Researcher: The target is the AF-9 homolog from Nosematidae, or possibly one domain of it. The binder is a 63-residue, two-helix minibinder.

Target sequence: MCLQEYSTVPIIIGSEAVFVPENERAFPELTHEWKCYVKATPGVLKTVQFRLHESFKNPYINVLQEPFQISEKGWGEFTIQIKIILFNNEKINTNHYLKLHGSTYPLVSERVDTIAYKGEAVPIDPGYMFEYVDDDEEYKRIDEGINYMLELLEDRKNK

Starting binder: SVMEVVEEFEKQVREIRRGLQRDFSAAKKAGDKLQVKIVLVETRSKVDEKKAEIIRFLKENPN

Co-folded model of the target and the binder:
């Protein structure tokens, strides 16, 4: 019996979208600009392939170096298929639902995924992966959002 | 019914808060700086998504 040694590494998969004012559009239907990205500690990602909706001119985009992201224009929401090749050539297939329509912009939609791979652990650099620096302030901001939702719901219940 | 949906949203939002409190506190006590960041990113995303859902529902069901 052979035991395999596995390690894990976190990655961020996400997108950011902005609304394009009508007078700034190359074509009227291109209402949003967006980017889709995969972030990890430097050295973890070797290649990221993004596979877009078939309506795009070039729906297969291979990104071979940092930053592992793509930028496009569009109006439709769809699921982006993502193939990640790790530093050790292991392959991960995943996806990201592209959100474009929201109440505020830029509209960020992201998650953390934990990837298992065969080999030694890679030192993690959280500062490279995350935009904020104060955890307690972010906690407070999130909790304020929770309070806001509860207030909206309570107001509805009292009508 | 609309009121049943509102009450379900309330339950879901309170569950998000309980998860945040539990998981943030546990990660902080463990000194696991990476896990703290993961909890915050994932909770932020849940909150933003639920807020948009609730706002849309309330606009579609005005009184």
């Amino acid at each position: 019996m052979c035991l395999q040694e596995y390690s894990t590494v976190p990655i961020i998969i996400g997108s950011e979208a902005v609304f394009v004012p009508e007078n700034e559009r190359a074509f009227p239907e291109l209402t949003h600009e967006w980017k889709c990205y995969v972030k990890a500690t430097p050295g973890v990602l070797k290649t990221v392939q993004f596979r877009l909706h078939e309506s795009f001119k070039n729906p297969y985009i291979n990104v071979l170096q940092e930053p592992f992201q793509i930028s496009e224009k569009g109006w439709g929401e769809f699921t982006i298929q993502i193939k990640i090749i790790l530093f050790n050539n292991e392959k991960i297939n995943t996806n990201h639902y592209l959100k474009l329509h929201g109440s505020t912009y830029p509209l960020v939609s992201e998650r953390v995924d934990t990837i298992a791979y065969k080999g030694e652990a890679v030192p993690i650099d959280p500062g490279y992966m995350f935009e904020y620096v104060d955890d307690d302030e972010e906690y407070k901001r999130i909790d304020e959002g929770i309070n806001y939702m509860l207030e909206l719901l309570e107001d509805r219940k009292n009508k | 019914s609309v009121m049943e949906v509102v009450e379900e949203f309330e339950k879901q939002v309170r569950e998000i808060r309980r998860g945040l409190q539990r998981d943030f506190s546990a990660a902080k006590k463990a000194g696991d700086k990476l896990q703290v960041k993961i909890v915050l990113v994932e909770t932020r995303s849940k909150v933003d998504e639920k807020k948009a859902e609730i706002i849309r529902f309330l606009k579609e069901n005005p009184n």

Where does it sit?

Modeller: Along the target's C-terminal helix and the neighbouring strands and loops. All structures and outcomes here are computed predictions, unconfirmed by experiment.

Researcher: Binder V41, in helix 2, touches target E110, V112 and F130. After V41I, is binding more or less avid?

Modeller: Neither, in the prediction, so the starting design remains the incumbent, the best so far. Isoleucine meets the same partners, and its extra carbon apparently adds little.

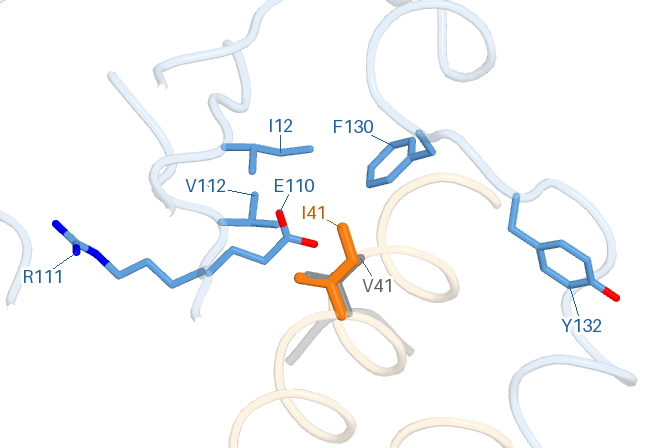
V41I near target E110, V112 and F130, with the old side chain gray, the new one orange and target residues blue. These views use one predicted model apiece and draw its polar contacts as dashes; the text counts only contacts that most of the models share.

Researcher: E10, in helix 1, touches target L153 and pairs with K157, but lies near the like-charged E154. Is E10I an improvement or a regression?

Modeller: It is predicted to perform on par. Isoleucine keeps only L153, while binder R14 pairs with target E154. Losing both an attraction and a repulsion may even out.

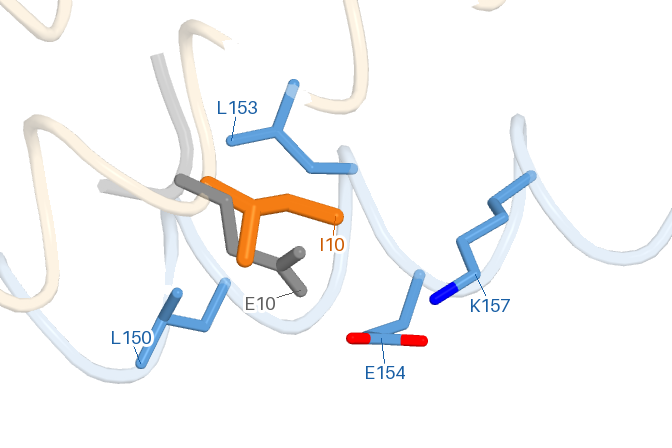
E10I near target L153, E154 and K157.

Researcher: F24 rests on target D135 and Y139, and V41 on E110, V112 and F130. Suppose F24Q and V41A are introduced?

Modeller: Expect little change. Q24 retains Y139 and A41 retains F130, so neither position seems to need its full bulk.

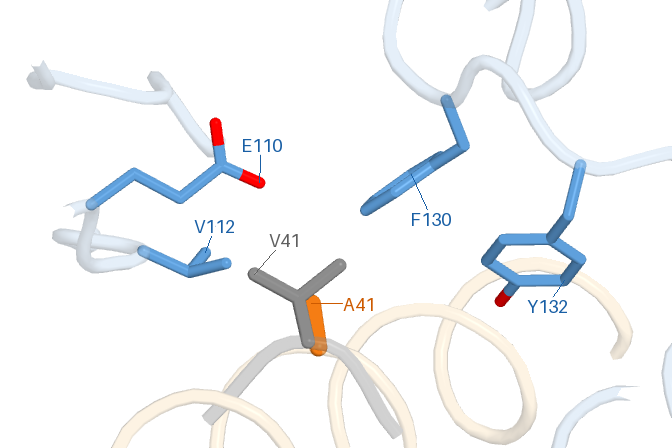
V41A near target E110, V112 and F130.

Researcher: E49 only grazes target K99. Does E49D strengthen binding?

Modeller: No, modelled binding matches the incumbent. Aspartate forms a salt bridge with K99, but such peripheral pairs may gain little in competition with water.

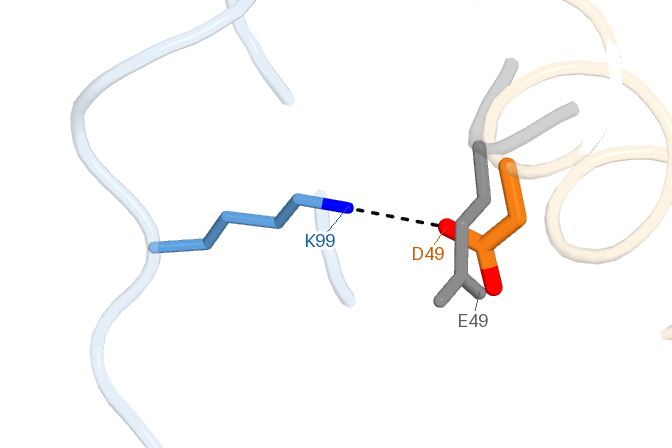
E49D near target K99.

Researcher: K37 touches target P126, F130 and Y132 and pairs with D135, while K50 lies against M149. What consequence do K37E and K50P have?

Modeller: Essentially none is predicted. E37 keeps F130 but brings a like charge near D135, and P50 hardly reaches M149. The contacts don't explain this tolerance, especially as proline usually disrupts helices.

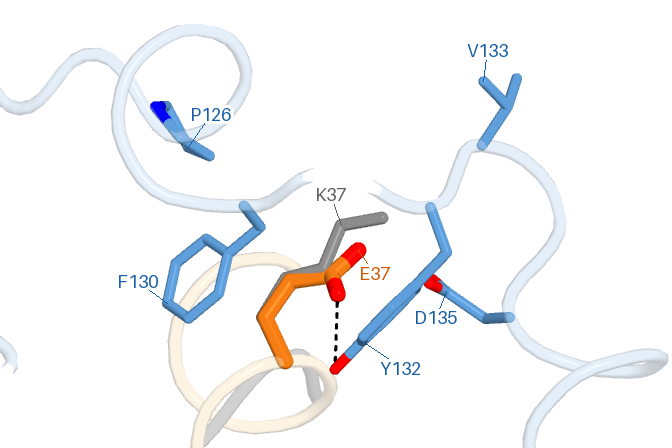
K37E near target P126, F130, Y132 and D135.

Researcher: R14 touches target L150, and E49 skims K99. In which direction do R14F and E49D push binding?

Modeller: Predicted binding stays put. F14 still meets L150, and D49 again pairs with K99. Since E49D alone is neutral, the ring seems to offer no more than arginine's carbon chain.

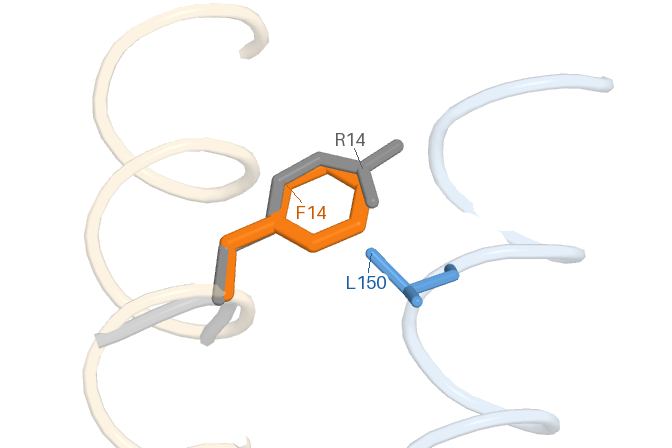
R14F near target L150.

Researcher: L34 nestles against target P10, I124 and F130. R44 pairs with E138 and touches I142. After L34F and R44P, is binding more or less avid?

Modeller: Far less avid, by prediction, so the starting design stays. The binder shifts, F34 lands on target D135 and Y139, and P44 keeps I142 without the salt bridge. An ill-fitting ring, a lost charge or a distorted helix could each be responsible.

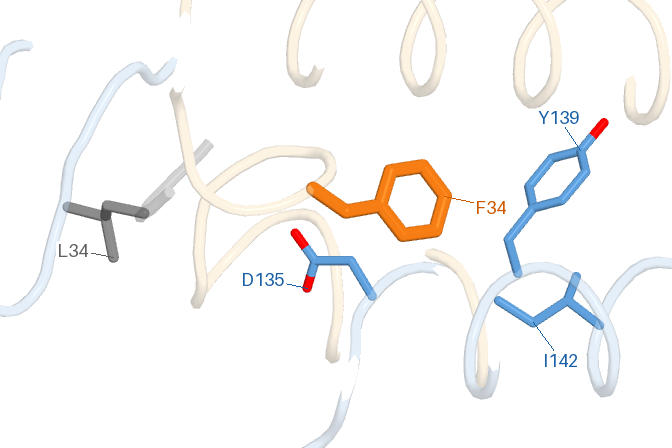
L34F near target D135, Y139 and I142, with the old binder laid onto the new pose.

Researcher: S45, in helix 2, hydrogen-bonds to the backbone of target E110. Is S45Q an improvement or a regression?

Modeller: A large predicted improvement, and this variant becomes the incumbent. Glutamine bonds to the backbone of both V108 and E110 and lies against S109 and E110. Its longer reach and an amide that both donates and accepts hydrogen bonds probably suit this strand's exposed backbone.

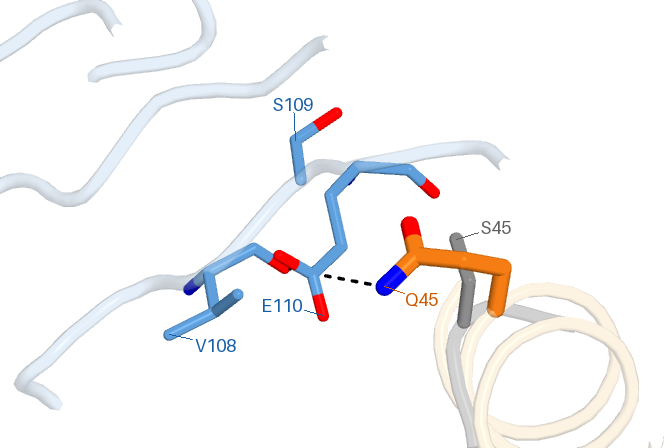
S45Q near target V108, S109 and E110.

Researcher: F9 touches target L153, and L20 touches Y139 and I142. Suppose F9W and L20Q go in?

Modeller: Probably little change in modelled binding. Both keep their partners, which suggests these helix 1 positions accept differences in size or polarity.

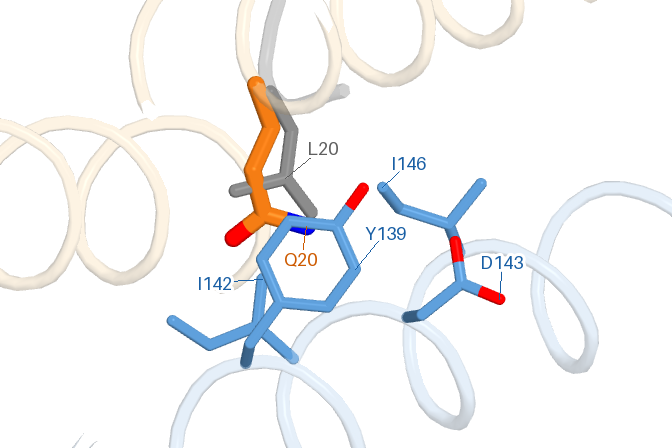
L20Q near target Y139 and I142.

Researcher: V6 sits against target L153 and K157, while D48 just brushes V108. Do V6Y and D48L strengthen binding?

Modeller: Yes, stronger binding is predicted, and both carry forward. Y6 contacts R156 and K157, hydrogen-bonding to R156. L48 settles on S109, to which binder Q45 now hydrogen-bonds. Extra contact at the helix end or along the strand could explain the gain, but this variant cannot separate them.

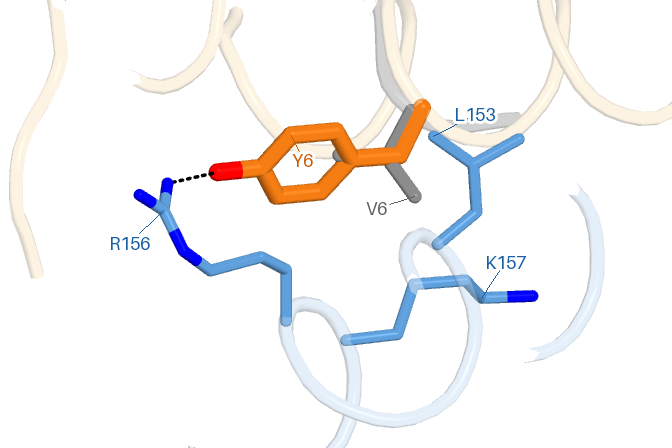
V6Y near target L153, R156 and K157.

Researcher: V36 touches target D135. What consequence does V36W have?

Modeller: Computed binding is about unchanged. Tryptophan adds a hydrogen bond to D135, but binder F24 loses contact with that residue, perhaps offsetting it.

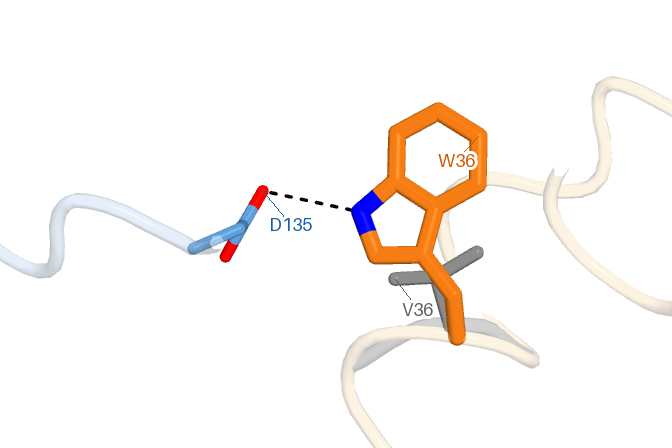
V36W near target D135.

Researcher: K51 lies against target Y148 and M149. Which way does K51T push binding?

Modeller: Nowhere, in the prediction. Threonine keeps both contacts, so lysine's length and charge seem dispensable in this variant.

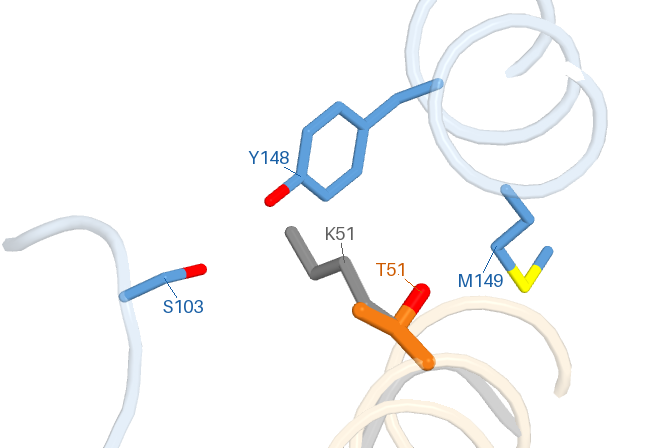
K51T near target Y148 and M149.

Researcher: R44 now forms salt bridges with target E110 and E138 and touches I142. After R44E, is binding more or less avid?

Modeller: Much less avid, the prediction says, so arginine stays. Glutamate keeps I142 and pairs with target R141, but loses both original bridges and faces E138's negative charge. This spot likely needs a positive side chain, which also fits the drop in the variant containing R44P.

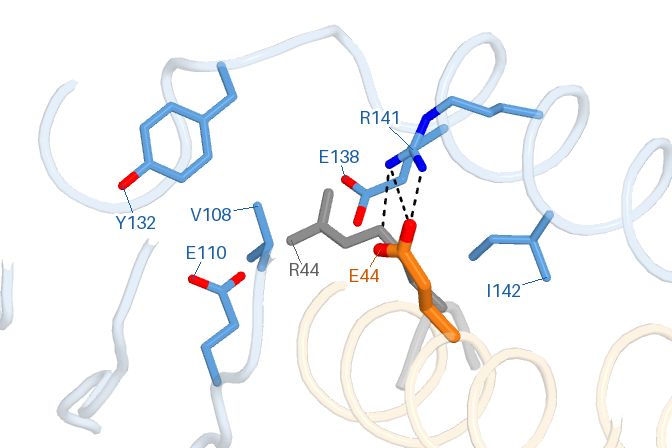
R44E near target E110, E138, R141 and I142.

Researcher: E42 makes only glancing contact with target V112. Is E42I an improvement or a regression?

Modeller: A large predicted regression, so it is dropped. Isoleucine finds no steady partner, binder Q45 loses its hydrogen bond to target S109, L48 leaves S109, and V41 leaves R111. The grip on the strand may loosen indirectly, though position 42's own contacts don't explain why.

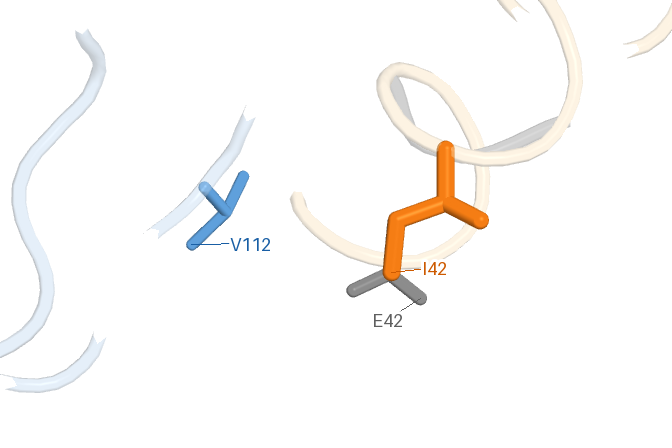
E42I near target V112.

Researcher: Y6 touches target K157 and hydrogen-bonds to R156, while I55 scarcely reaches L152. Suppose Y6V and I55E are introduced?

Modeller: Binding is expected to improve, and this variant becomes the incumbent. V6 returns to L153 and K157. E55 hydrogen-bonds to target S103 and Y148, and binder K51 gains a bond to T104. A carboxylate plausibly suits those hydroxyls, although neither swap is tested alone.

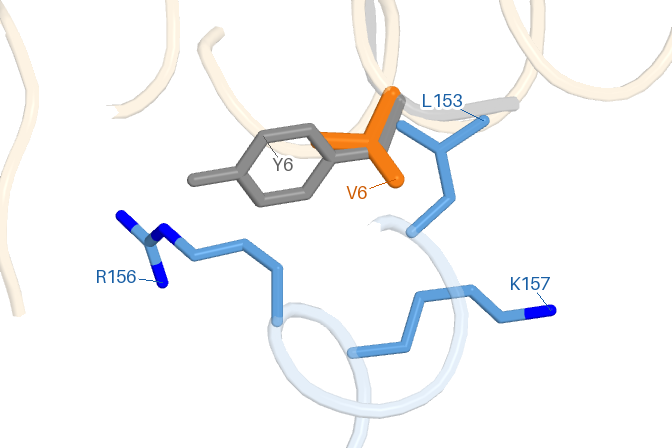
Y6V near target L153, R156 and K157.

Researcher: I16 grazes target I146, and K50 rests on M149. Do I16L and K50R strengthen binding?

Modeller: No, predicted binding matches the incumbent, which stays. L16 has no steady partner and R50 keeps M149, so these conservative swaps seem to add nothing.

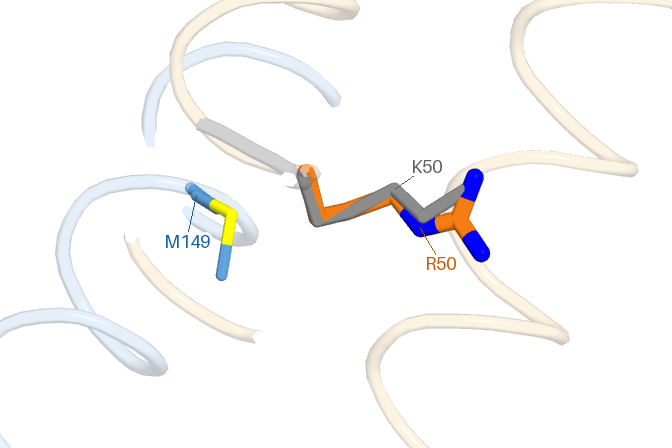
K50R near target M149.

Researcher: Which design is best overall?

Modeller: The one carrying S45Q, D48L and I55E, with position 6 back to valine. It is predicted to bind far better than the start, with a confidently modelled interface.

Final binder: SVMEVVEEFEKQVREIRRGLQRDFSAAKKAGDKLQVKIVLVETRQKVLEKKAEIERFLKENPN

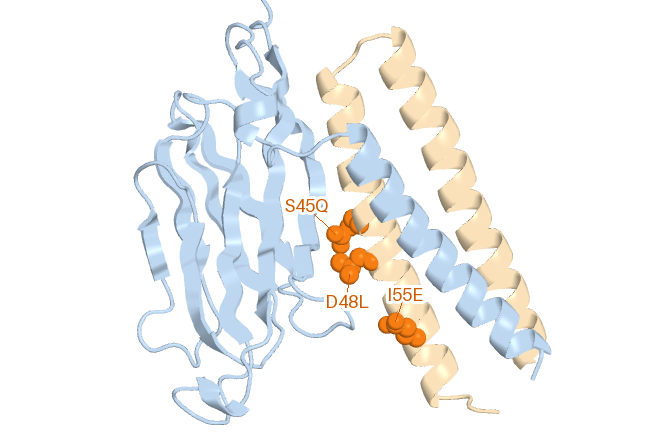
The final complex, with the target pale blue, the binder pale orange and side chains that differ from the start as orange spheres.

Researcher: What does this target want from a binder?

Modeller: The predictions favor a nonpolar face along the target's helix, where binder V13, L40, V47 and I54 cover I142, I146, M149 and L153, though those binder positions go untested. Helix 2 carries the clearest preferences: a positive side chain at 44, between target E110 and E138, and a long, hydrogen-bonding amide at 45 for the strand backbone. Leucine at 48, against target L107 and S109, and glutamate at 55, facing S103 and Y148, are also favored, but only on evidence from paired swaps.

The predictions argue against a negative charge at 44, isoleucine in place of E42, and L34F combined with R44P. Extra bulk at 9, 36 or 41, or a peripheral salt bridge from 49, brings no clear modelled gain.